Substitutions in a minibinder against an HxlR family regulator

The target was an HxlR family transcriptional regulator from Parvularculaceae. The site spanned helices, strands and loops, and combined hydrophobic side chains with accessible backbone groups and several arginines. All structures and outcomes described here were computed predictions, and none was measured experimentally.

Target sequence: MATNPPKQSRIPVTECNLAKAFDQIGDRWSLLILRSAFYGLRRFGDIQQELGIPRTVLSNRLKKFVEHDIMVTRNYREPGQRPRPEYFLTQKGADLAVSLIALNQWGDKWLGKGQAPLEFLDRETNKPVVASLAADPATAIPMSQIKRRINI

Starting binder, 69 residues: DDEEELSIAKNIASVILLNRGDVKDEEYEKIVKFIIKEALKIYKENKDYEDFNEILLEVFEKVRKKFKK

Folding the sequences together gives this model.
């Protein structure tokens, strides 16, 4: 073959994994539900109460998360009550935590006033951490080592 | 093999801690050690176990029983 094809300067949207991620989580309610899940809320009623989200919208979004393996369900029964589903983050869902921390970091910088309402700390050093690009992935702090500090 | 199993157990611990939401500093080490122990046990006993979510949910229930009280 005599010639190479021209190099593309950008990929088509249909090949973009960021765009595919938006298809699964890229609306306001989906992101807020994930935020509630990262605080450890696992039950429909608790998420509904925290967000003030319409019941039908919450139901549809949680169904979508289960269909995409972002969440998985298991029934939980309190003594004297009927079984109720709990929605757990899967590994795929949990991997979104660092992305939401990065977005929160952007929000602190550009939308916040004064001290950040929520800080993320290294549990061993008690020093703030940041979401950032690293040349060596081995330098990353595992999510299990991160704790939250609420300043409000 | 042992490295891979430990890596899997550490991943399970990260996901369980995230799903719990609040873990006090004084309980953190105990909970993490318990999770890793139980995840390794299930993984070693069921090497054909292919569903990470089932291991996750089983270990989470054990954590809830041991530390919820």

In the binder's first helix, L18 lay against target F38, L89 and A94, while N19 hydrogen bonded to the backbone of target L89. In the second, D25 paired with target R123 and K147. The third laid F52 against target Q91, and L57 and F60 against target F88. Each step applied substitutions to the parent sequence, meaning the best design up to that point.

In step 1, the N19R/Y28L variant was predicted to bind the target far worse than the start, and was discarded. Binder N19 and Y28 had hydrogen bonded to the target backbone at L89 and S144, respectively. The variant could not be placed reliably on the target. Arginine may have been too long for the asparagine's niche, and leucine lacks tyrosine's hydroxyl, but their effects were not separated.

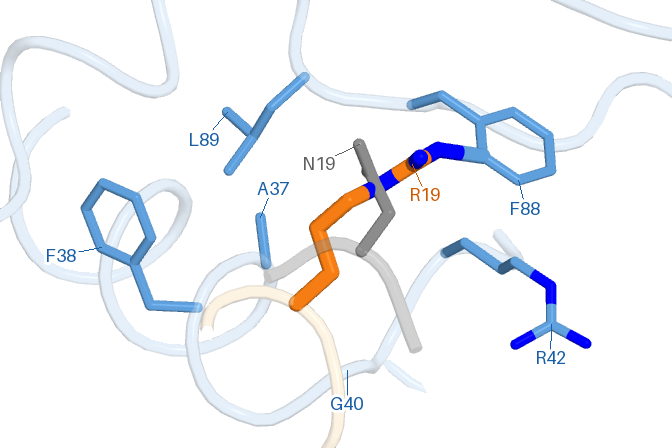
N19R, with the old side chain in gray, the new one in orange, and target residues including R42, F88 and L89 in blue. Dashes in these pictures mark polar contacts in a single prediction; the discussion ignores those that don't recur across predictions.

With G21L/F60M in step 2, the complex was expected to form less readily, so the parent sequence stayed. Binder G21, in a loop, had grazed the target, whereas L21 found no lasting partner. M60 kept the contact with target F88 but lost R42, and the backbone of binder V23 lost its hydrogen bond to target R123. An aromatic ring may suit the flat end of R42 better than methionine does.

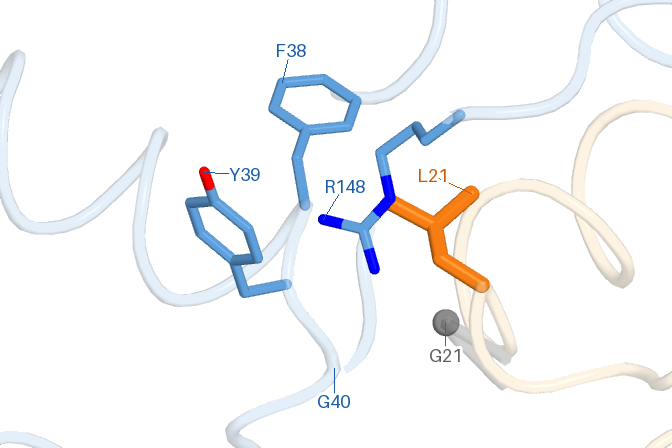
G21L beside target F38, Y39, G40 and R148.

As a result of R20W/K68G in step 3, predicted affinity was gained, and the variant became the parent sequence. Binder position 20 only brushed target G40 and R42 before and after, and position 68 never engaged steadily, so local contacts did not explain the gain. Binder E54 acquired a salt bridge to target R74. Shedding positive charge may also have suited this arginine-rich site.

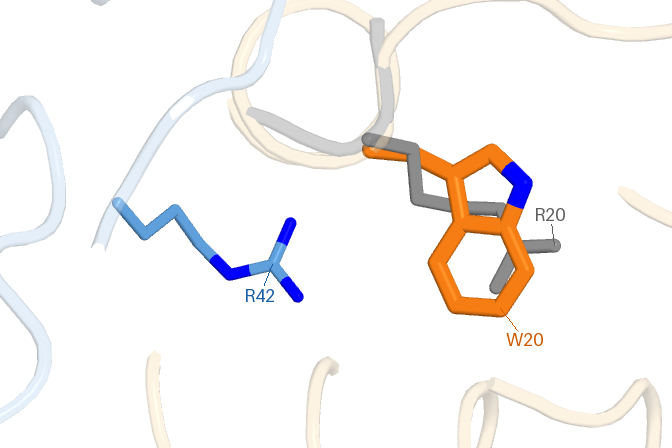
R20W beside target R42.

In step 4, the L18I/Y28H/K30E/L56M variant was predicted to bind better, and all four substitutions were carried forward. Binder I18 still met target F38 and A94 but exchanged L89 for M143. H28 preserved the bond to the target S144 backbone and added a hydrogen bond to R123. Binder E30 had no stable contact and M56 only marginal ones. Positions 18 and 28 were plausible contributors, though neither was isolated.

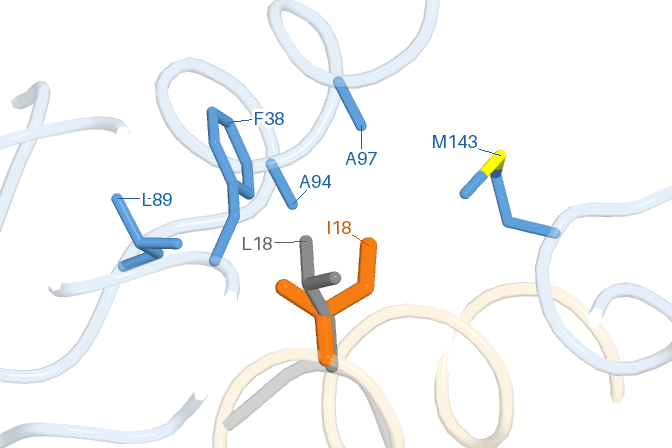
L18I among target F38, L89, A94, A97 and M143.

After V23I/L57M in step 5, the modelled complex formed less readily than that of the new parent sequence, which was kept. Binder I23 skimmed target R123 as valine had, and M57 met the same target residues as leucine, V72, R74 and F88. The contacts offered no clear reason for the decline.

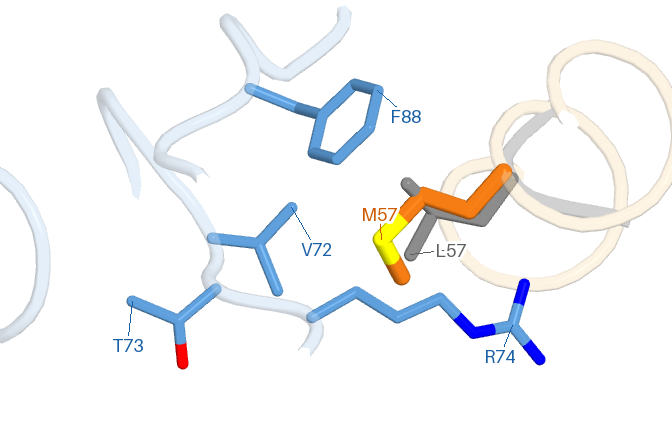
L57M beside target V72, T73, R74 and F88.

As a result of F52L/L57K in step 6, predicted affinity was lost, and the pair was dropped. Binder L52 no longer rested on target Q91. K57 hydrogen bonded to the target T73 backbone but left F88, and binder E54 lost its salt bridge to target R74. A positive charge beside that arginine was probably a poor exchange for hydrophobic packing.

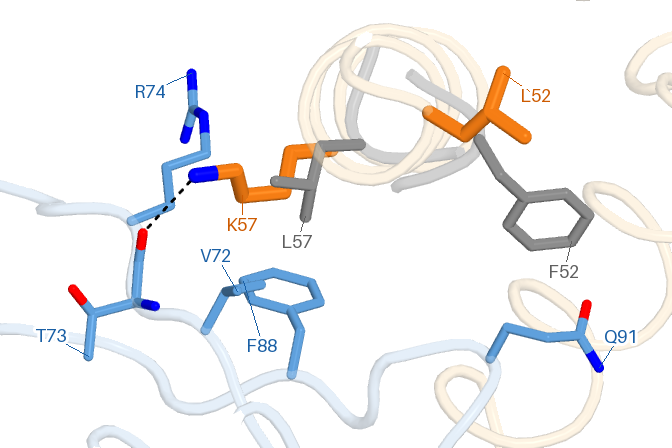
L57K and F52L with target V72, T73, R74, F88 and Q91.

In step 7, the N19F/G21M/H28Y/N53A variant was predicted to bind far worse and was rejected. No dependable arrangement of the complex emerged. Phenylalanine and alanine could not supply the side-chain hydrogen bonds that binder N19 and N53 had made to the target backbone at L89 and Q91. Tyrosine at binder position 28 was a less likely cause, having been accommodated in the starting design.

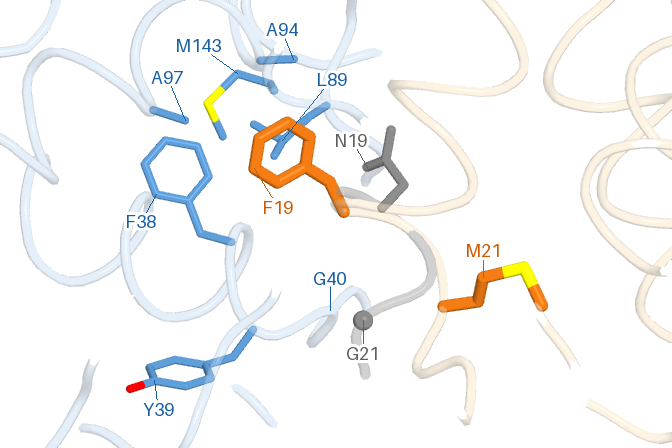
N19F and G21M with target residues including F38, Y39, G40 and L89.

With S14V/I18V/N53F/E54K in step 8, the complex was expected to form far less readily, and the parent sequence stood. Binder V14 and F53 gave up hydrogen bonds to the target backbone at S144 and Q91. The shorter V18 no longer reached target M143, and K54 lost the salt bridge to target R74. The decline could not be assigned to any single loss.

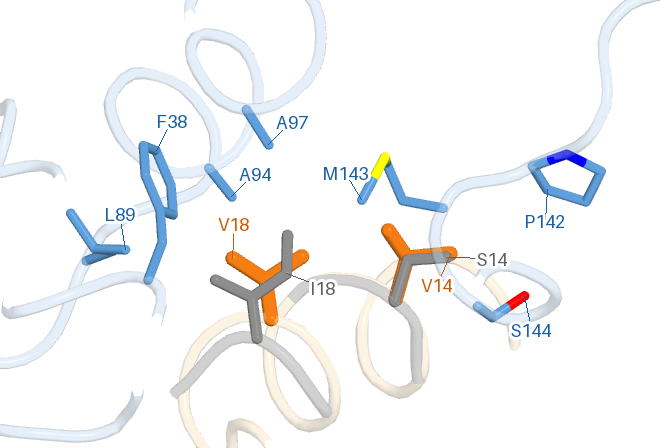
I18V and S14V with target residues including F38, A94, M143 and S144.

Following L17F/D25S/F52P/L57I in step 9, much predicted affinity was lost, and nothing was retained. Binder F17 still lay on target S144, but S25 forfeited the salt bridges to target R123 and K147. P52 lost target Q91, while I57 kept target R74 without V72 or F88. Weaker charge pairing and thinner packing along the third helix may both have contributed.

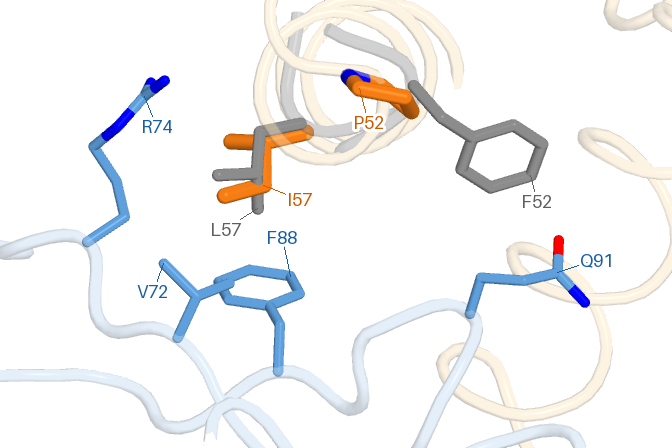
L57I and F52P with target V72, R74, F88 and Q91.

In step 10, the I18Q/N19L/V23L/F60I variant was predicted to bind far worse and was set aside. Binder Q18 took over the contacts that N19 had made with target R42, F88 and L89, abandoning F38, A94 and M143. L19 only grazed target R42, I60 lost it, and L23 had no lasting partner. Recreating the polar contacts from the neighbouring position apparently did not make up for the lost packing.

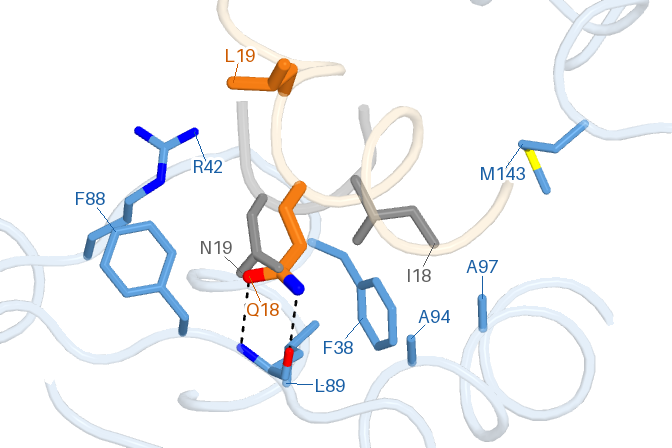
I18Q and N19L with target residues including F38, R42, F88 and L89.

With S14E/Y49N in step 11, the modelled complex formed about as readily as before, and the parent sequence was unchanged. Binder S14 had bonded to the target S144 backbone; E14 extended this to the M143 backbone and S144 side chain, and also lay against P142. Binder position 49 remained unengaged, while N53 lost its bond to target Q91. The richer network brought no net advantage.

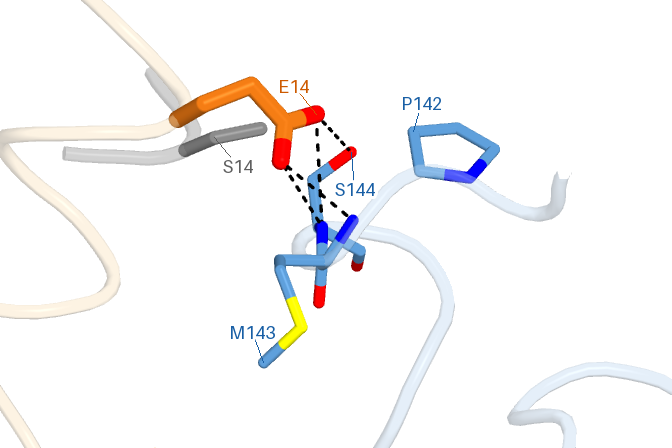
S14E beside target P142, M143 and S144.

As a result of S14E/I16V/D22E/H28F in step 12, predicted affinity was neither gained nor lost, and the variant was not adopted. Binder E14 again bonded to target M143 and S144, E22 preserved the salt bridge to target R148, and V16 stayed outside the interface. F28 packed against target R123 and S144 without histidine's hydrogen bonds. Gains and losses may have cancelled, or each may have mattered little.

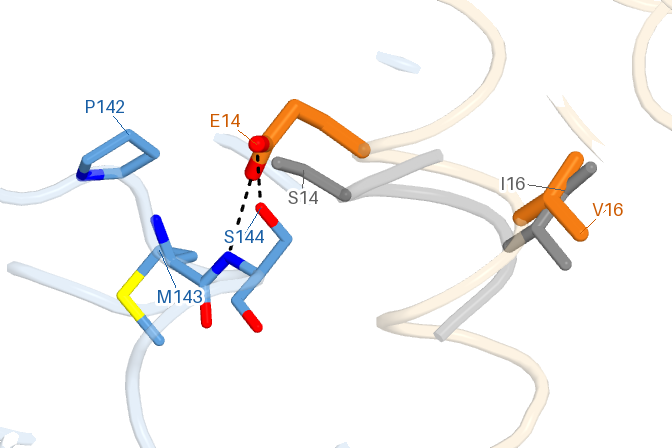
S14E and I16V with target P142, M143 and S144.

In step 13, the D25L/F52I/L57Y/F60M variant was predicted to bind far worse and was discarded. Binder L25 could not pair with target R123 or K147. Along the third helix, I52 lost target Q91, Y57 lost target V72, and M60 lost target R42. Hydrophobic character alone seemed no replacement for the original charge and shapes.

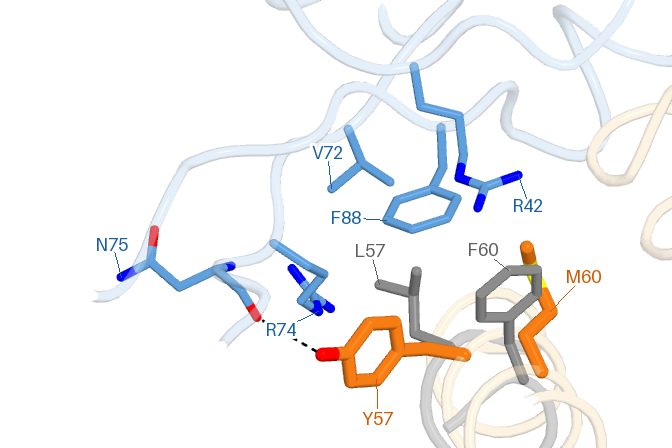
L57Y and F60M with target residues including R42, V72, R74 and F88.

After F60L/R64K in step 14, the complex was expected to form less readily, and neither substitution was kept. Binder L60 held target F88 but not R42, like methionine and isoleucine before it. K64 maintained the salt bridge to target E86 and was no longer close to R43, but stopped packing against Y76. Any relief of charge repulsion appeared too small to offset the lost packing.

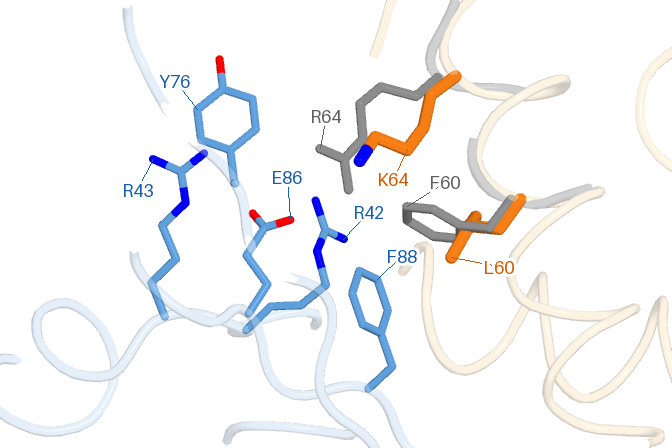
R64K and F60L with target R42, R43, Y76, E86 and F88.

With D22E/E54K in step 15, predicted affinity stayed about level, and the parent sequence remained. Binder E22 merely brushed target R148, and K54 had no stable partner. The former salt bridges to target R148 and R74 therefore seemed dispensable, which suggested that E54K had not been the main problem in step 8.

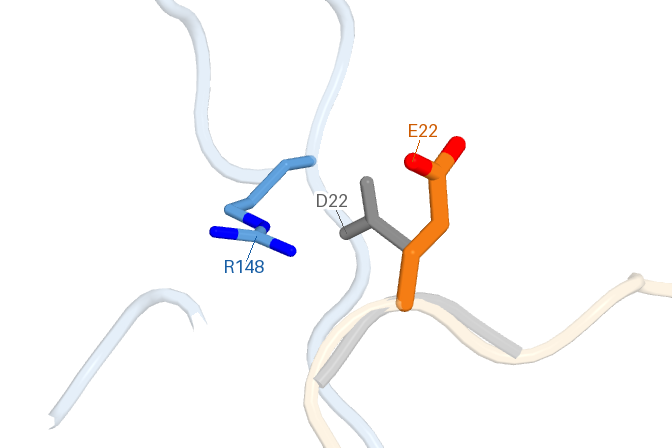
D22E beside target R148.

In step 16, the L17A/I18L/N19M/F52T variant was predicted to bind worse and was dropped. Binder A17 still touched target S144, and L18 lay against target F38, L89, A94 and A97. M19 retained packing with target F88 and L89 but lost the hydrogen bonds to R42 and L89, and T52 lost target Q91. This was consistent with position 19 needing polar contacts as well as fit.

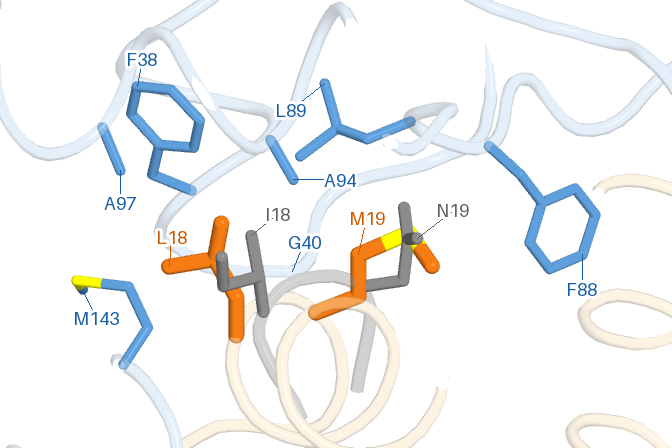
I18L and N19M with target residues including F38, F88, L89 and A94.

With N53Y/L57D in step 17, the modelled complex formed far less readily, and the pair was rejected. Binder Y53 stayed on target T90 and hydrogen bonded to D69 instead of the Q91 backbone. D57 formed a salt bridge with target R74 but left V72 and F88, while binder E61 gained a bridge to that arginine and E54 lost its own. Charge pairing there probably could not replace leucine's nonpolar contacts.

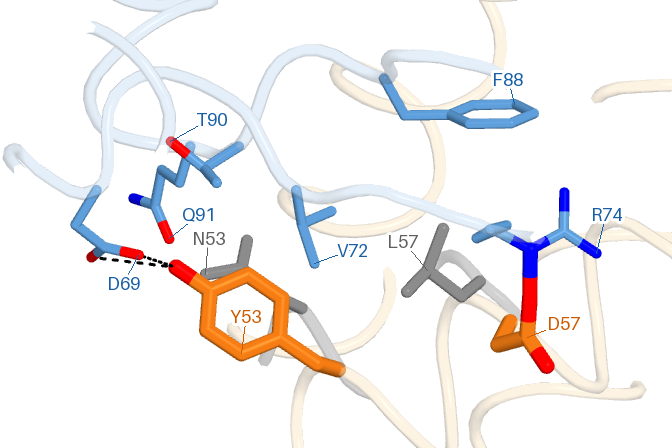
N53Y and L57D with target D69, V72, R74, F88, T90 and Q91.

As a result of D22M/E54Q in step 18, predicted affinity was essentially unchanged, and the parent sequence was retained. Binder M22 lay against target R148 in place of a salt bridge, and the backbone of binder G21 bonded to that arginine. Q54 only skimmed target R74. Again, neither acidic side chain appeared essential.

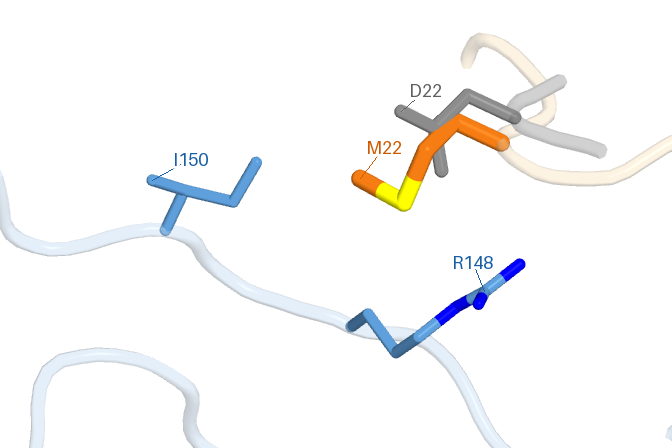
D22M beside target R148 and I150.

The best design overall came from step 4. It carried L18I/R20W/Y28H/K30E/L56M/K68G, had a confidently modelled interface, and was predicted to bind better than the start.

Final binder: DDEEELSIAKNIASVILINWGDVKDEEHEEIVKFIIKEALKIYKENKDYEDFNEIMLEVFEKVRKKFGK

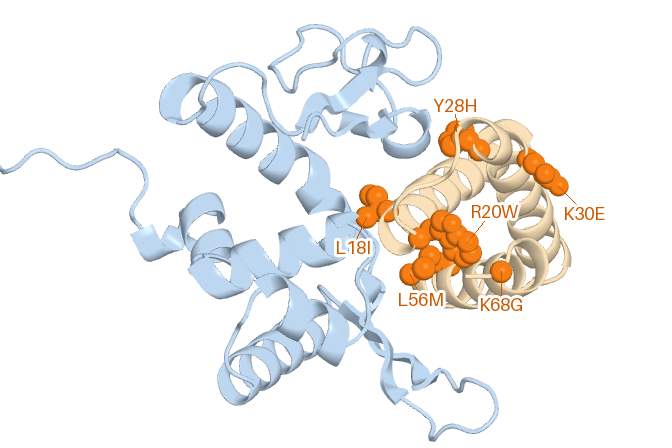
The whole final complex, with the target in pale blue, the binder in pale orange, and side chains that differ from the start as orange spheres.

The predictions favored a binder that combined closely fitting hydrophobic side chains with hydrogen bonds to the target backbone, although substitutions always came in groups and each positional preference was an inference. In the first helix, this meant isoleucine or leucine at 18 against target F38 and A94, and asparagine at 19 bonded to target L89. In the second, it meant aspartate at 25 facing target R123 and K147, and a ring such as histidine at 28 near target R123 and S144. In the third, it meant F52 and N53 at target Q91, L57 across target V72, R74 and F88, and F60 spanning target R42 and F88.

The predictions disfavored every variant that replaced binder N19, D25, F52, N53, L57 or F60, even when the new residue was chemically similar. Binder positions 22 and 54 tolerated varied chemistry, position 14 accepted glutamate, and both improvements included removal of positive charge outside the main contacts. The chief exchange to avoid was giving up packing around target F38 and F88 for an added hydrogen bond or salt bridge.